The target was a response regulator receiver domain-containing protein from Hymenobacter: MKKVLLIVDDEPAMRLILEHYFGTDYQVVTKANGPEAVQWLESGNCPAAIVADYSMPVMNGARFIQRIRADKVCHSVPLIILSGKDSSSTRIECLKMGADDYQIKPFSPEELALRLQNLLNRVRA

The starting binder was a nanobody, numbered here sequentially along its chain: EVQLQESGGGLVQAGGSLRLSCAASGSSISDMLAGWYRQAPGKQREVVAVITSGGIIAYVDSVKGRFTISRDNAKNTVYLQMNSLKPEDTAVYYCNVINFRRGDSEEWGKGTLVTVSS

In silico complex, binder last:
Amino acid sequence: MKKVLLIVDDEPAMRLILEHYFGTDYQVVTKANGPEAVQWLESGNCPAAIVADYSMPVMNGARFIQRIRADKVCHSVPLIILSGKDSSSTRIECLKMGADDYQIKPFSPEELALRLQNLLNRVRA
Amino acid sequence: EVQLQESGGGLVQAGGSLRLSCAASGSSISDMLAGWYRQAPGKQREVVAVITSGGIIAYVDSVKGRFTISRDNAKNTVYLQMNSLKPEDTAVYYCNVINFRRGDSEEWGKGTLVTVSS
């Protein structure tokens, strides 16, 4: 059974790239925004990991992290934030709120895959 | 600031081919995510093909094996080679670029009409 990877990004092009790259190793679920992702979790779903864009309408990445970490079932799920903001203050804020990693765009999907694998290995240990 | 201009659309019979071009001006798009989208009459605009600055390519299932996206950074241009065209490929095709370093800002072309007759 493939592990479920939740990808949250409002850009259809980014969802297509990430779904393509990760689809051989994961069951990829994509959502266009934070509220849709939260609704999916509230429907009884919990992914093995989450990759979420920081710059999203309605619910930005920081707000999204906060919501995930408050979830009764999925509060400890590995969570990586993707951002075009190379800002130390934004990175620190996301990590303090509970993101496990923060990846600057543009990024290599291979590098993202390694970061995901490292987080998933820590959960095993 | 980037301006995009599509060309290469037209009328073609089913089974035929067209090559769309998207010429960018104003600044380089070599570091940007580029894509082709289409909008059929009465439908929402949908992504068709995307190419990253690093050359990673993805397609929607309905065009896999028939369409090829490419870019030529020296010409600041993105292409979509469309082979084995079907009537359901009829749409206005739009070029798009996304600059992640400027808050994921997007630029769109004006579109080029592709009509595939049976």
């Amino acid at each position: 059974m493939k592990k479920v990877l939740l990808i949250v990004d409002d850009e259809p092009a980014m969802r297509l790239i990430l779904e393509h790259y990760f689809g051989t190793d994961y069951q990829v679920v994509t959502k266009a925004n934070g509220p849709e992702a939260v609704q999916w979790l509230e429907s009884g779903n919990c992914p093995a990991a989450i990759v979420a864009d920081y710059s999203m309408p309605v619910m930005n990445g920081a707000r999204f992290i906060q919501r995930i970490r408050a979830d009764k079932v999925c509060h400890s799920v590995p969570l990586i934030i993707l951002s075009g903001k190379d800002s130390s203050s934004t990175r620190i804020e996301c990590l303090k709120m509970g993101a496990d990693d923060y990846q600057i765009k543009p990024f290599s999907p291979e590098e993202l895959a390694l970061r995901l694998q490292n987080l998933l290995n820590r959960v095993r240990a | 600031e980037v301006q995009l201009q599509e060309s290469g659309g037209g009328l073609v019979q089913a089974g035929g081919s067209l090559r769309l071009s998207c010429a960018a001006s104003g600044s380089s798009i070599s570091d940007m995510l580029a894509g082709w989208y289409r909008q059929a009459p009465g439908k929402q605009r949908e992504v068709v093909a995307v190419i990253t600055s690093g050359g990673i390519i993805a397609y929607v299932d309905s065009v896999k094996g028939r369409f090829t996206i490419s870019r030529d950074n020296a010409k600041n241009t993105v292409y979509l080679q469309m082979n084995s065209l079907k009537p359901e490929d009829t749409a206005v095709y739009y070029c798009n670029v996304i600059n992640f370093r400027r808050g994921d800002s997007e630029e769109w072309g004006k579109g080029t009409l592709v009509t595939v007759s049976s």

The site on the target comprised a largely hydrophobic helical stretch, from Pro12 to Tyr21, with Glu11 just before it and the segment from Lys105 to Pro109 nearby. The nanobody met it with all three CDRs and some framework. Every structure and outcome here was predicted by a model, and none was tested at the bench.

## Mutant 1

We began with I56D, Y59E and R101K. In CDR2, Ile56 lay against the target's Ile17 and Pro109, and Tyr59 grazed its Leu16; in CDR3, Arg101 rested on its Pro106. Were the binder to take on these swaps, the predicted result would be a large loss of binding.

The nanobody shifted pose, with Asp56 pairing with the target's Arg67 but also approaching its Glu42. A charge probably suited the original hydrophobic patch poorly.

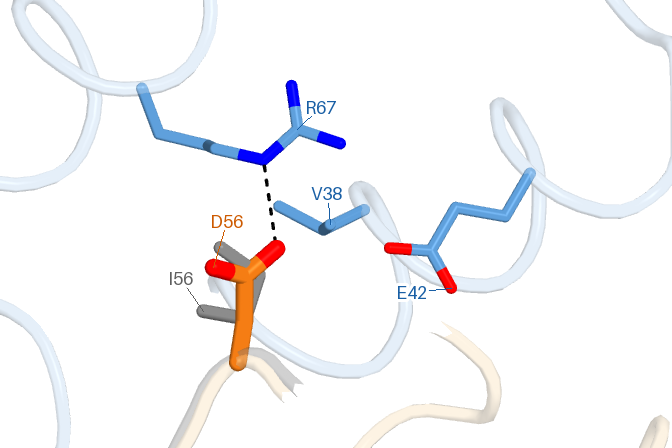
I56D near target Val38, Glu42 and Arg67, with the old binder laid onto the new pose, the old side chain gray, the new one orange and target residues blue. Dashes in these pictures mark polar contacts in a single prediction; the description keeps to bonds found in a majority of the models.

## Mutant 2

Next came V50L, I56L and D104F. Val50, in CDR2, touched the target's Ala13, Leu16 and Ile17, Ile56 covered its Ile17 and Pro109, and Asp104, in CDR3, formed a salt bridge with its Lys105. Given these swaps, the model expected greatly diminished binding.

No reliable pose emerged. Crowding at position 50 or removal of the salt bridge could have contributed.

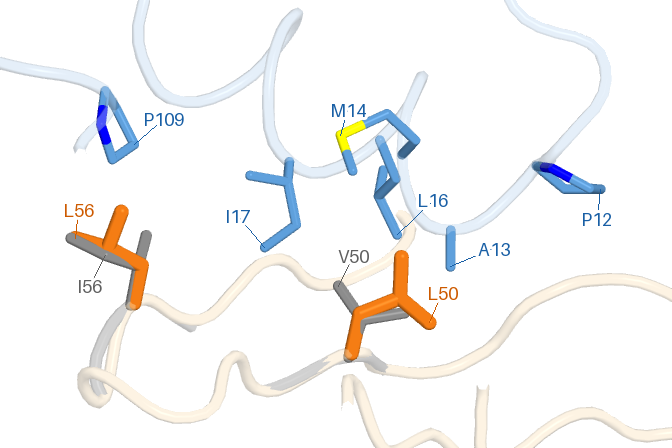
V50L and I56L laid onto the earlier pose, near target Ala13, Leu16, Ile17 and Pro109.

## Mutant 3

T52N changed a CDR2 threonine touching the target's Ile17, and F100L a CDR3 phenylalanine against its Met14 and Lys105. Predicted affinity after the pair was essentially unchanged.

Asn52 still met Ile17, while Leu100 kept both partners and added the target's Pro106. Largely preserved contacts may explain the tie, and the starting design remained the running best.

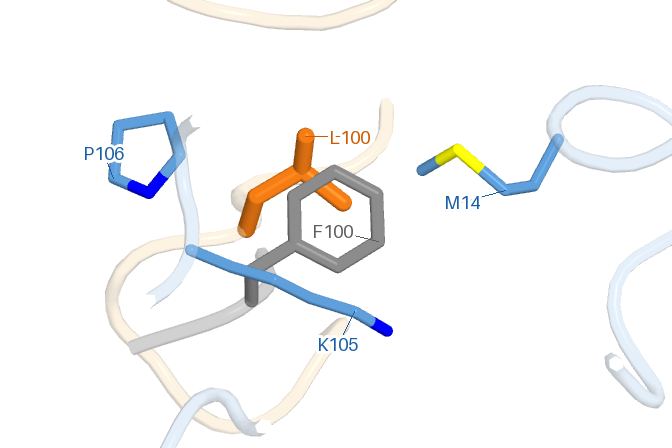
F100L beside target Met14, Lys105 and Pro106.

## Mutant 4

V50I enlarged the valine facing the target's Ala13, Leu16 and Ile17, while Y59A trimmed the tyrosine skimming its Leu16. With these swaps, the binder was predicted to bind far worse.

Both positions kept their partners, though the binder's Leu33 lost the target's Ala13. Extra bulk at position 50 may have nudged the helix away, but the contacts hardly explained so large a drop.

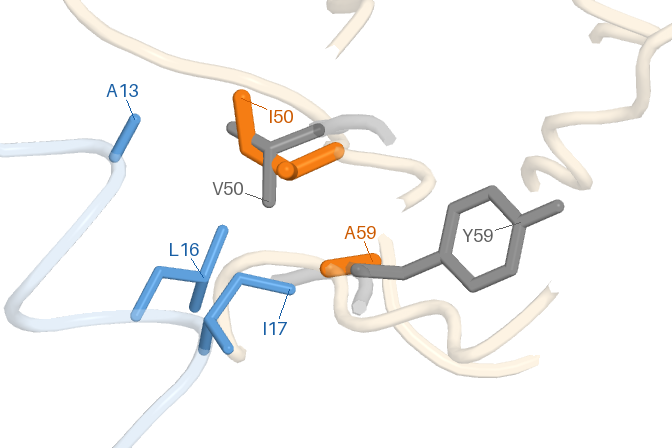
V50I and Y59A beside target Ala13, Leu16 and Ile17.

## Mutant 5

T52Y replaced the threonine on the target's Ile17, and I98N the CDR3 isoleucine against its Glu11. Were the binder to adopt both, the modelled result would be improved binding.

Tyr52 spanned the target's Ile17 and Pro109 and hydrogen-bonded to the backbone of its Phe107. Asn98 only brushed Glu11, and the binder's Asp104 lost its salt bridge. The tyrosine's reach plausibly helped, though the swaps were not separated. This became the running best.

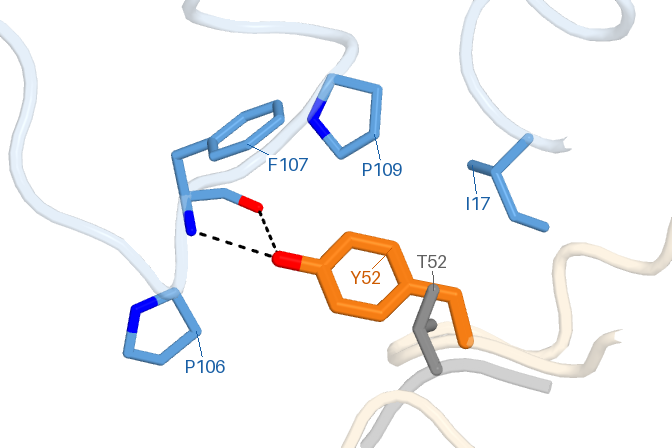
T52Y among target Ile17, Pro106, Phe107 and Pro109.

## Mutant 6

L33Y changed a CDR1 leucine now touching the target's Ala13 and Met14, and R102N a CDR3 arginine with no lasting contact. Given this pair, the model expected diminished binding.

Tyr33 traded Met14 for the target's Ile17, and Asn102 hydrogen-bonded to its Ser55 and Gly84. However, the binder's Ala58 and Phe100 each lost contact with a partner, suggesting that the ring disturbed the fit.

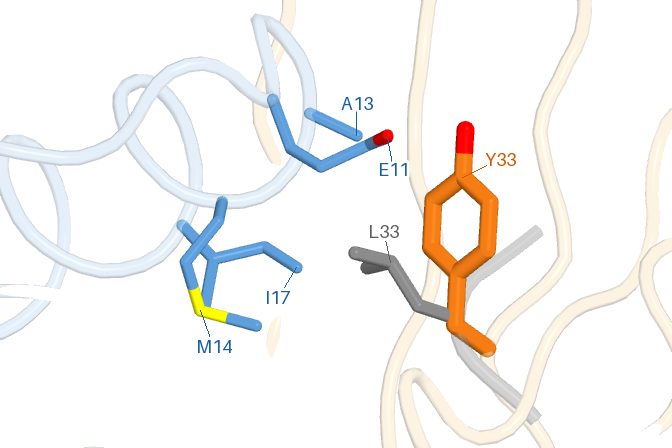
L33Y near target Glu11, Ala13, Met14 and Ile17.

## Mutant 7

L33F altered the same leucine on the target's Ala13 and Met14, alongside Y59M at the fringe of its Leu16. Computed affinity after these swaps was reduced.

Phe33 exchanged Ala13 for the target's Ile17, which the binder's Tyr52 lost; Met59 stayed peripheral. Again, a ring at position 33 seemed to displace useful neighbors.

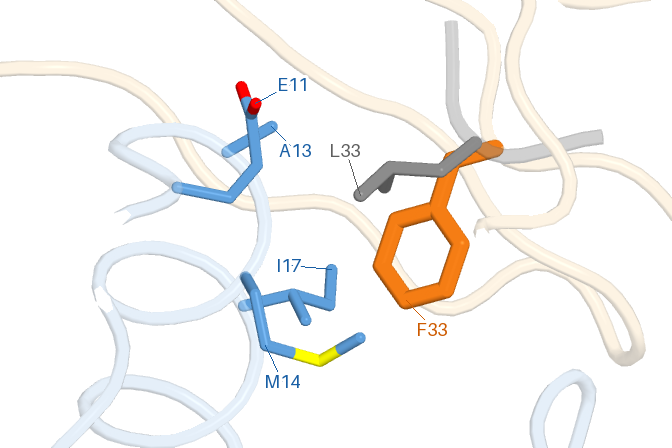
L33F near target Glu11, Ala13, Met14 and Ile17.

## Mutant 8

Here the swaps were L33E, Y52T and I57T. Leu33 touched the target's Ala13 and Met14, Tyr52 bridged its Ile17, Phe107 and Pro109, and Ile57, in CDR2, made a backbone hydrogen bond to its His20. So altered, the binder was expected to bind much worse.

Thr57 preserved that bond, but Glu33 left its hydrophobic partners and Thr52 held only Ile17. Those two losses were the likely cause.

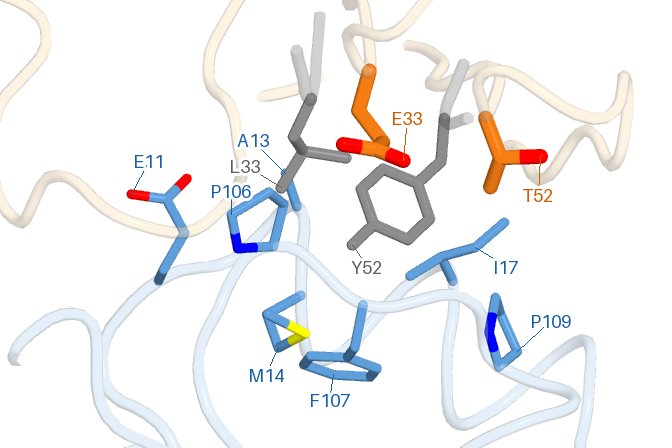
Y52T and L33E near target Ala13, Met14, Ile17, Phe107 and Pro109.

## Mutant 9

Y59R replaced the tyrosine grazing the target's Leu16, and F100I the ring against its Met14, Lys105 and Pro106. Were the binder to carry these, the predicted result would be a loss of binding.

Arg59 remained marginal, and Ile100 gave up Met14. Perhaps the branched side chain filled this spot less well.

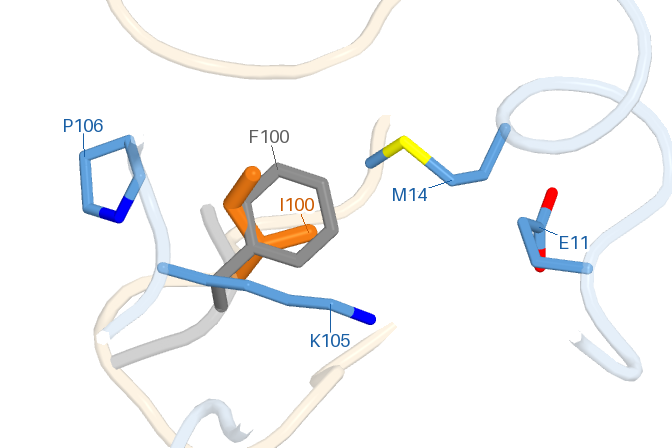
F100I near target Glu11, Met14, Lys105 and Pro106.

## Mutant 10

N98F changed the asparagine brushing the target's Glu11, and F100D the phenylalanine on its Met14, Lys105 and Pro106. Given both, the model expected weaker binding.

Phe98 settled against the target's Glu11 and Ala13, while Asp100 lost Met14 and made no salt bridge with Lys105. An acid so near Glu11 may have been unwelcome.

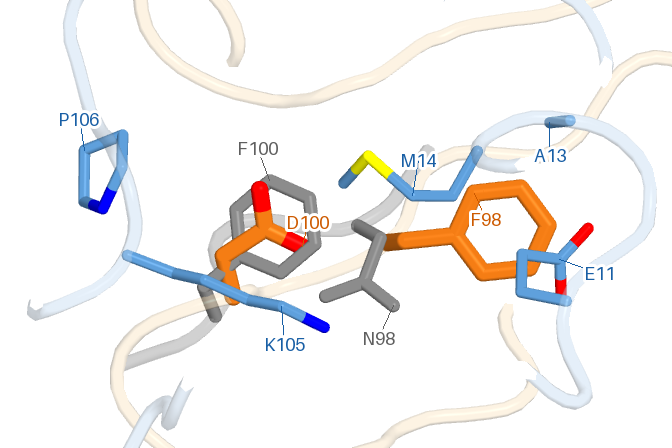
F100D and N98F near target Glu11, Ala13, Met14, Lys105 and Pro106.

## Mutant 11

I56L altered the isoleucine covering the target's Ile17, Tyr21 and Pro109, and F100H the ring on its Met14, Lys105 and Pro106. Predicted affinity afterward was about the same.

Leu56 kept its partners, although the binder's Tyr52 lost Pro109. His100 retained Lys105 and hydrogen-bonded to the target's Glu11, possibly offsetting the lost hydrophobic contact. Neither swap was carried forward.

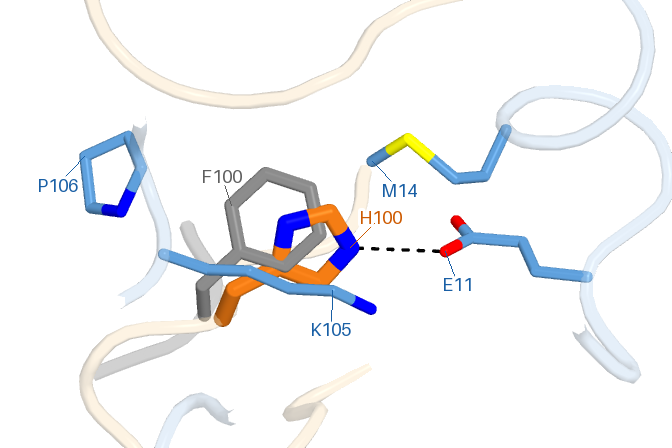
F100H near target Glu11, Met14, Lys105 and Pro106.

## Mutant 12

This mutant combined A34S, Y52S and I56R. Ala34, in CDR1, made no steady contact, whereas Tyr52 and Ile56 shared the target's Ile17 and Pro109. With these swaps, the binder would likely bind far worse, by the model's account.

The pose changed: Ser52 merely skimmed the target's Leu16, and Arg56 paired with its Glu19. Removing both hydrophobic side chains probably released CDR2 from its patch.

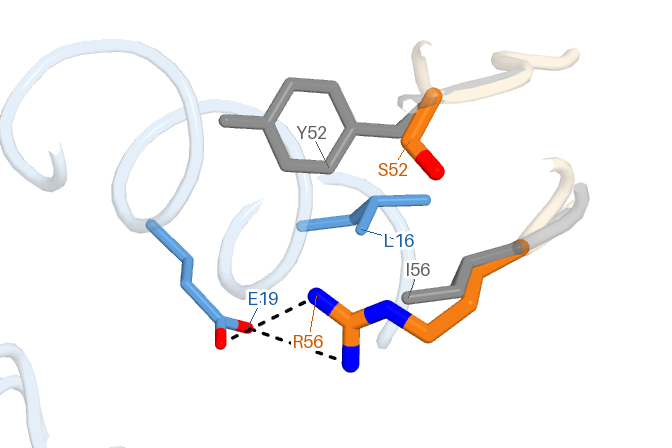
I56R and Y52S near target Leu16 and Glu19, with the old binder laid onto the new pose.

## Mutant 13

V50W and F100W put tryptophan where valine met the target's Ala13, Leu16 and Ile17, and where phenylalanine met its Met14, Lys105 and Pro106. Were the binder to take both, the computed result would be a steep loss of binding.

The model could not place it with confidence. One or both rings were presumably too large.

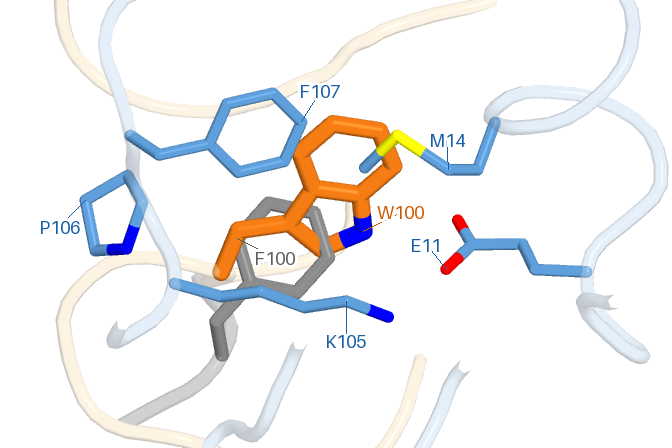
F100W laid onto the earlier pose, near target Glu11, Met14, Lys105, Pro106 and Phe107.

## Mutant 14

S53K lengthened a CDR2 serine with no steady partner, and F100H again replaced the ring on the target's Met14, Lys105 and Pro106. Given these swaps, the model expected improved binding.

Lys53 lay along the target's Pro106 and Phe107, His100 hydrogen-bonded to its Glu11, and the binder's Tyr52 gained contact with Met14 and Phe107. Since histidine had appeared in a tie before, the lysine's long aliphatic stem may have made the difference. Both swaps entered the running best.

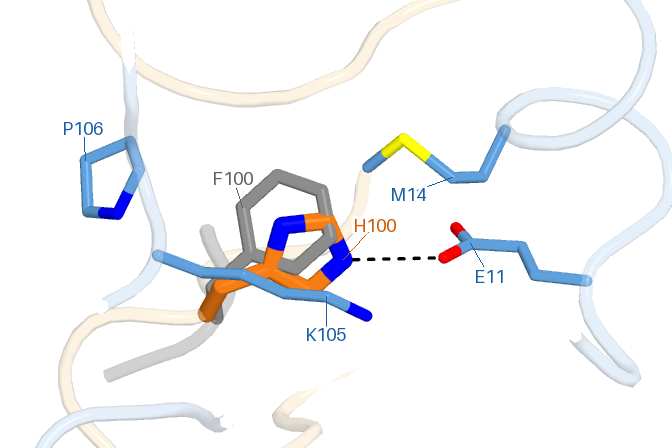
F100H beside target Glu11, Met14, Lys105 and Pro106.

## Mutant 15

Y52I, I56L and I57Y all fell in CDR2. Tyr52 stretched from the target's Met14 and Ile17 to its Pro106, Phe107 and Pro109; Ile56 covered its Ile17, Tyr21 and Pro109; and Ile57's backbone bonded to its His20. Modelled affinity after these swaps was reduced.

Leu56 kept its partners, but Ile52 held only Ile17, and Tyr57 lost the hydrogen bond. Hydrophobicity alone apparently could not replace the tyrosine's reach at position 52.

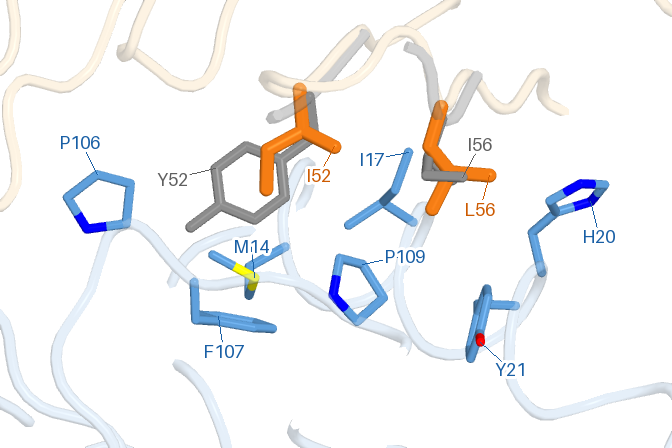
Y52I and I56L near target Met14, Ile17, His20, Tyr21, Phe107 and Pro109.

## Mutant 16

Then came S30K, V50S and Y59M. Ser30, in CDR1, had no stable contact, Val50 faced the target's Ala13, Leu16 and Ile17, and Tyr59 grazed its Leu16. With all three, the binder was predicted to bind better.

Ser50 hydrogen-bonded to the backbone of Ala13, which the binder's Val47 now touched too. Lys30 and Met59 contributed little direct contact. A small polar residue plausibly let the helix sit closer, though no mutant isolated it. This became the running best.

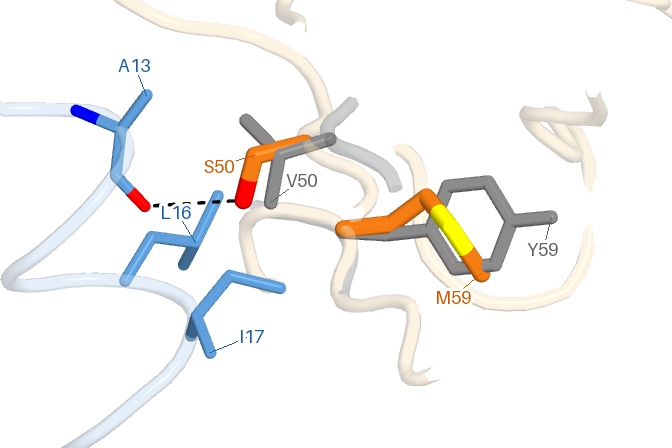
V50S and Y59M beside target Ala13, Leu16 and Ile17.

## Mutant 17

A58L enlarged a CDR2 alanine nestled against the target's Leu16, Ile17 and His20, and H100R replaced the histidine between its Glu11 and Lys105. Were the binder to take on this pair, the predicted result would be a large loss of binding.

No dependable pose was found. Leucine may have crowded the helix, or arginine may have fitted poorly beside Lys105.

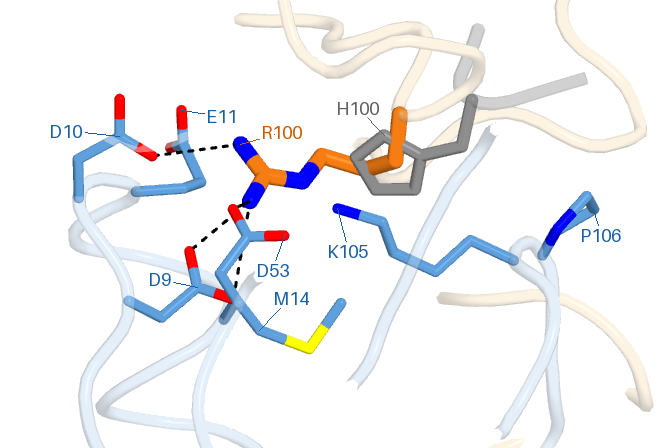
H100R laid onto the earlier pose, near target Asp10, Glu11, Met14, Lys105 and Pro106.

## The overall best

Mutant 16 finished best, carrying S30K, V50S, T52Y, S53K, Y59M, I98N and F100H: EVQLQESGGGLVQAGGSLRLSCAASGSSIKDMLAGWYRQAPGKQREVVASIYKGGIIAMVDSVKGRFTISRDNAKNTVYLQMNSLKPEDTAVYYCNVNNHRRGDSEEWGKGTLVTVSS

Its interface was modelled with confidence, and its predicted binding was far better than that of the starting design.

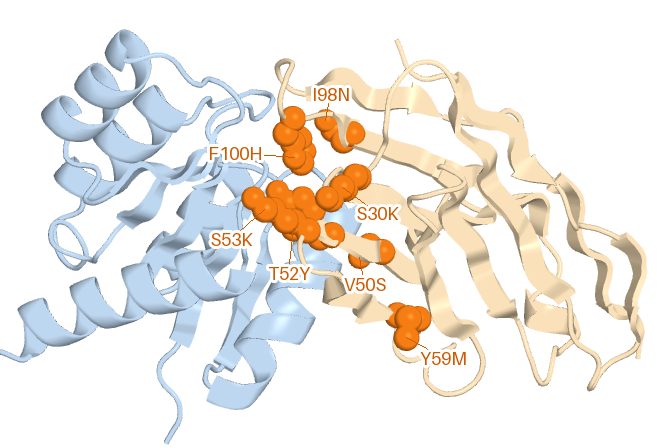
The final complex, with the target pale blue, the binder pale orange and side chains that differ from the start as orange spheres.

## What this target wanted

Against the target's helix, the predictions favored small binder residues, Ser50 and Ala58, flanked by aliphatic Leu33, Val47 and Val60. They favored Tyr52 reaching from the target's Ile17 to the backbone of its Phe107, isoleucine or leucine at position 56 over its Ile17, Tyr21 and Pro109, and Lys53 along its Pro106 and Phe107. Near the target's Glu11, they favored the hydrogen-bonding binder residues Asn98 and His100.

Because swaps always came in groups, the warnings were inferences too. The predictions argued against extra bulk at binder positions 50 and 58, a ring or an acid at 33, charge at 56, giving up Tyr52, and tryptophan or a charged side chain at 100.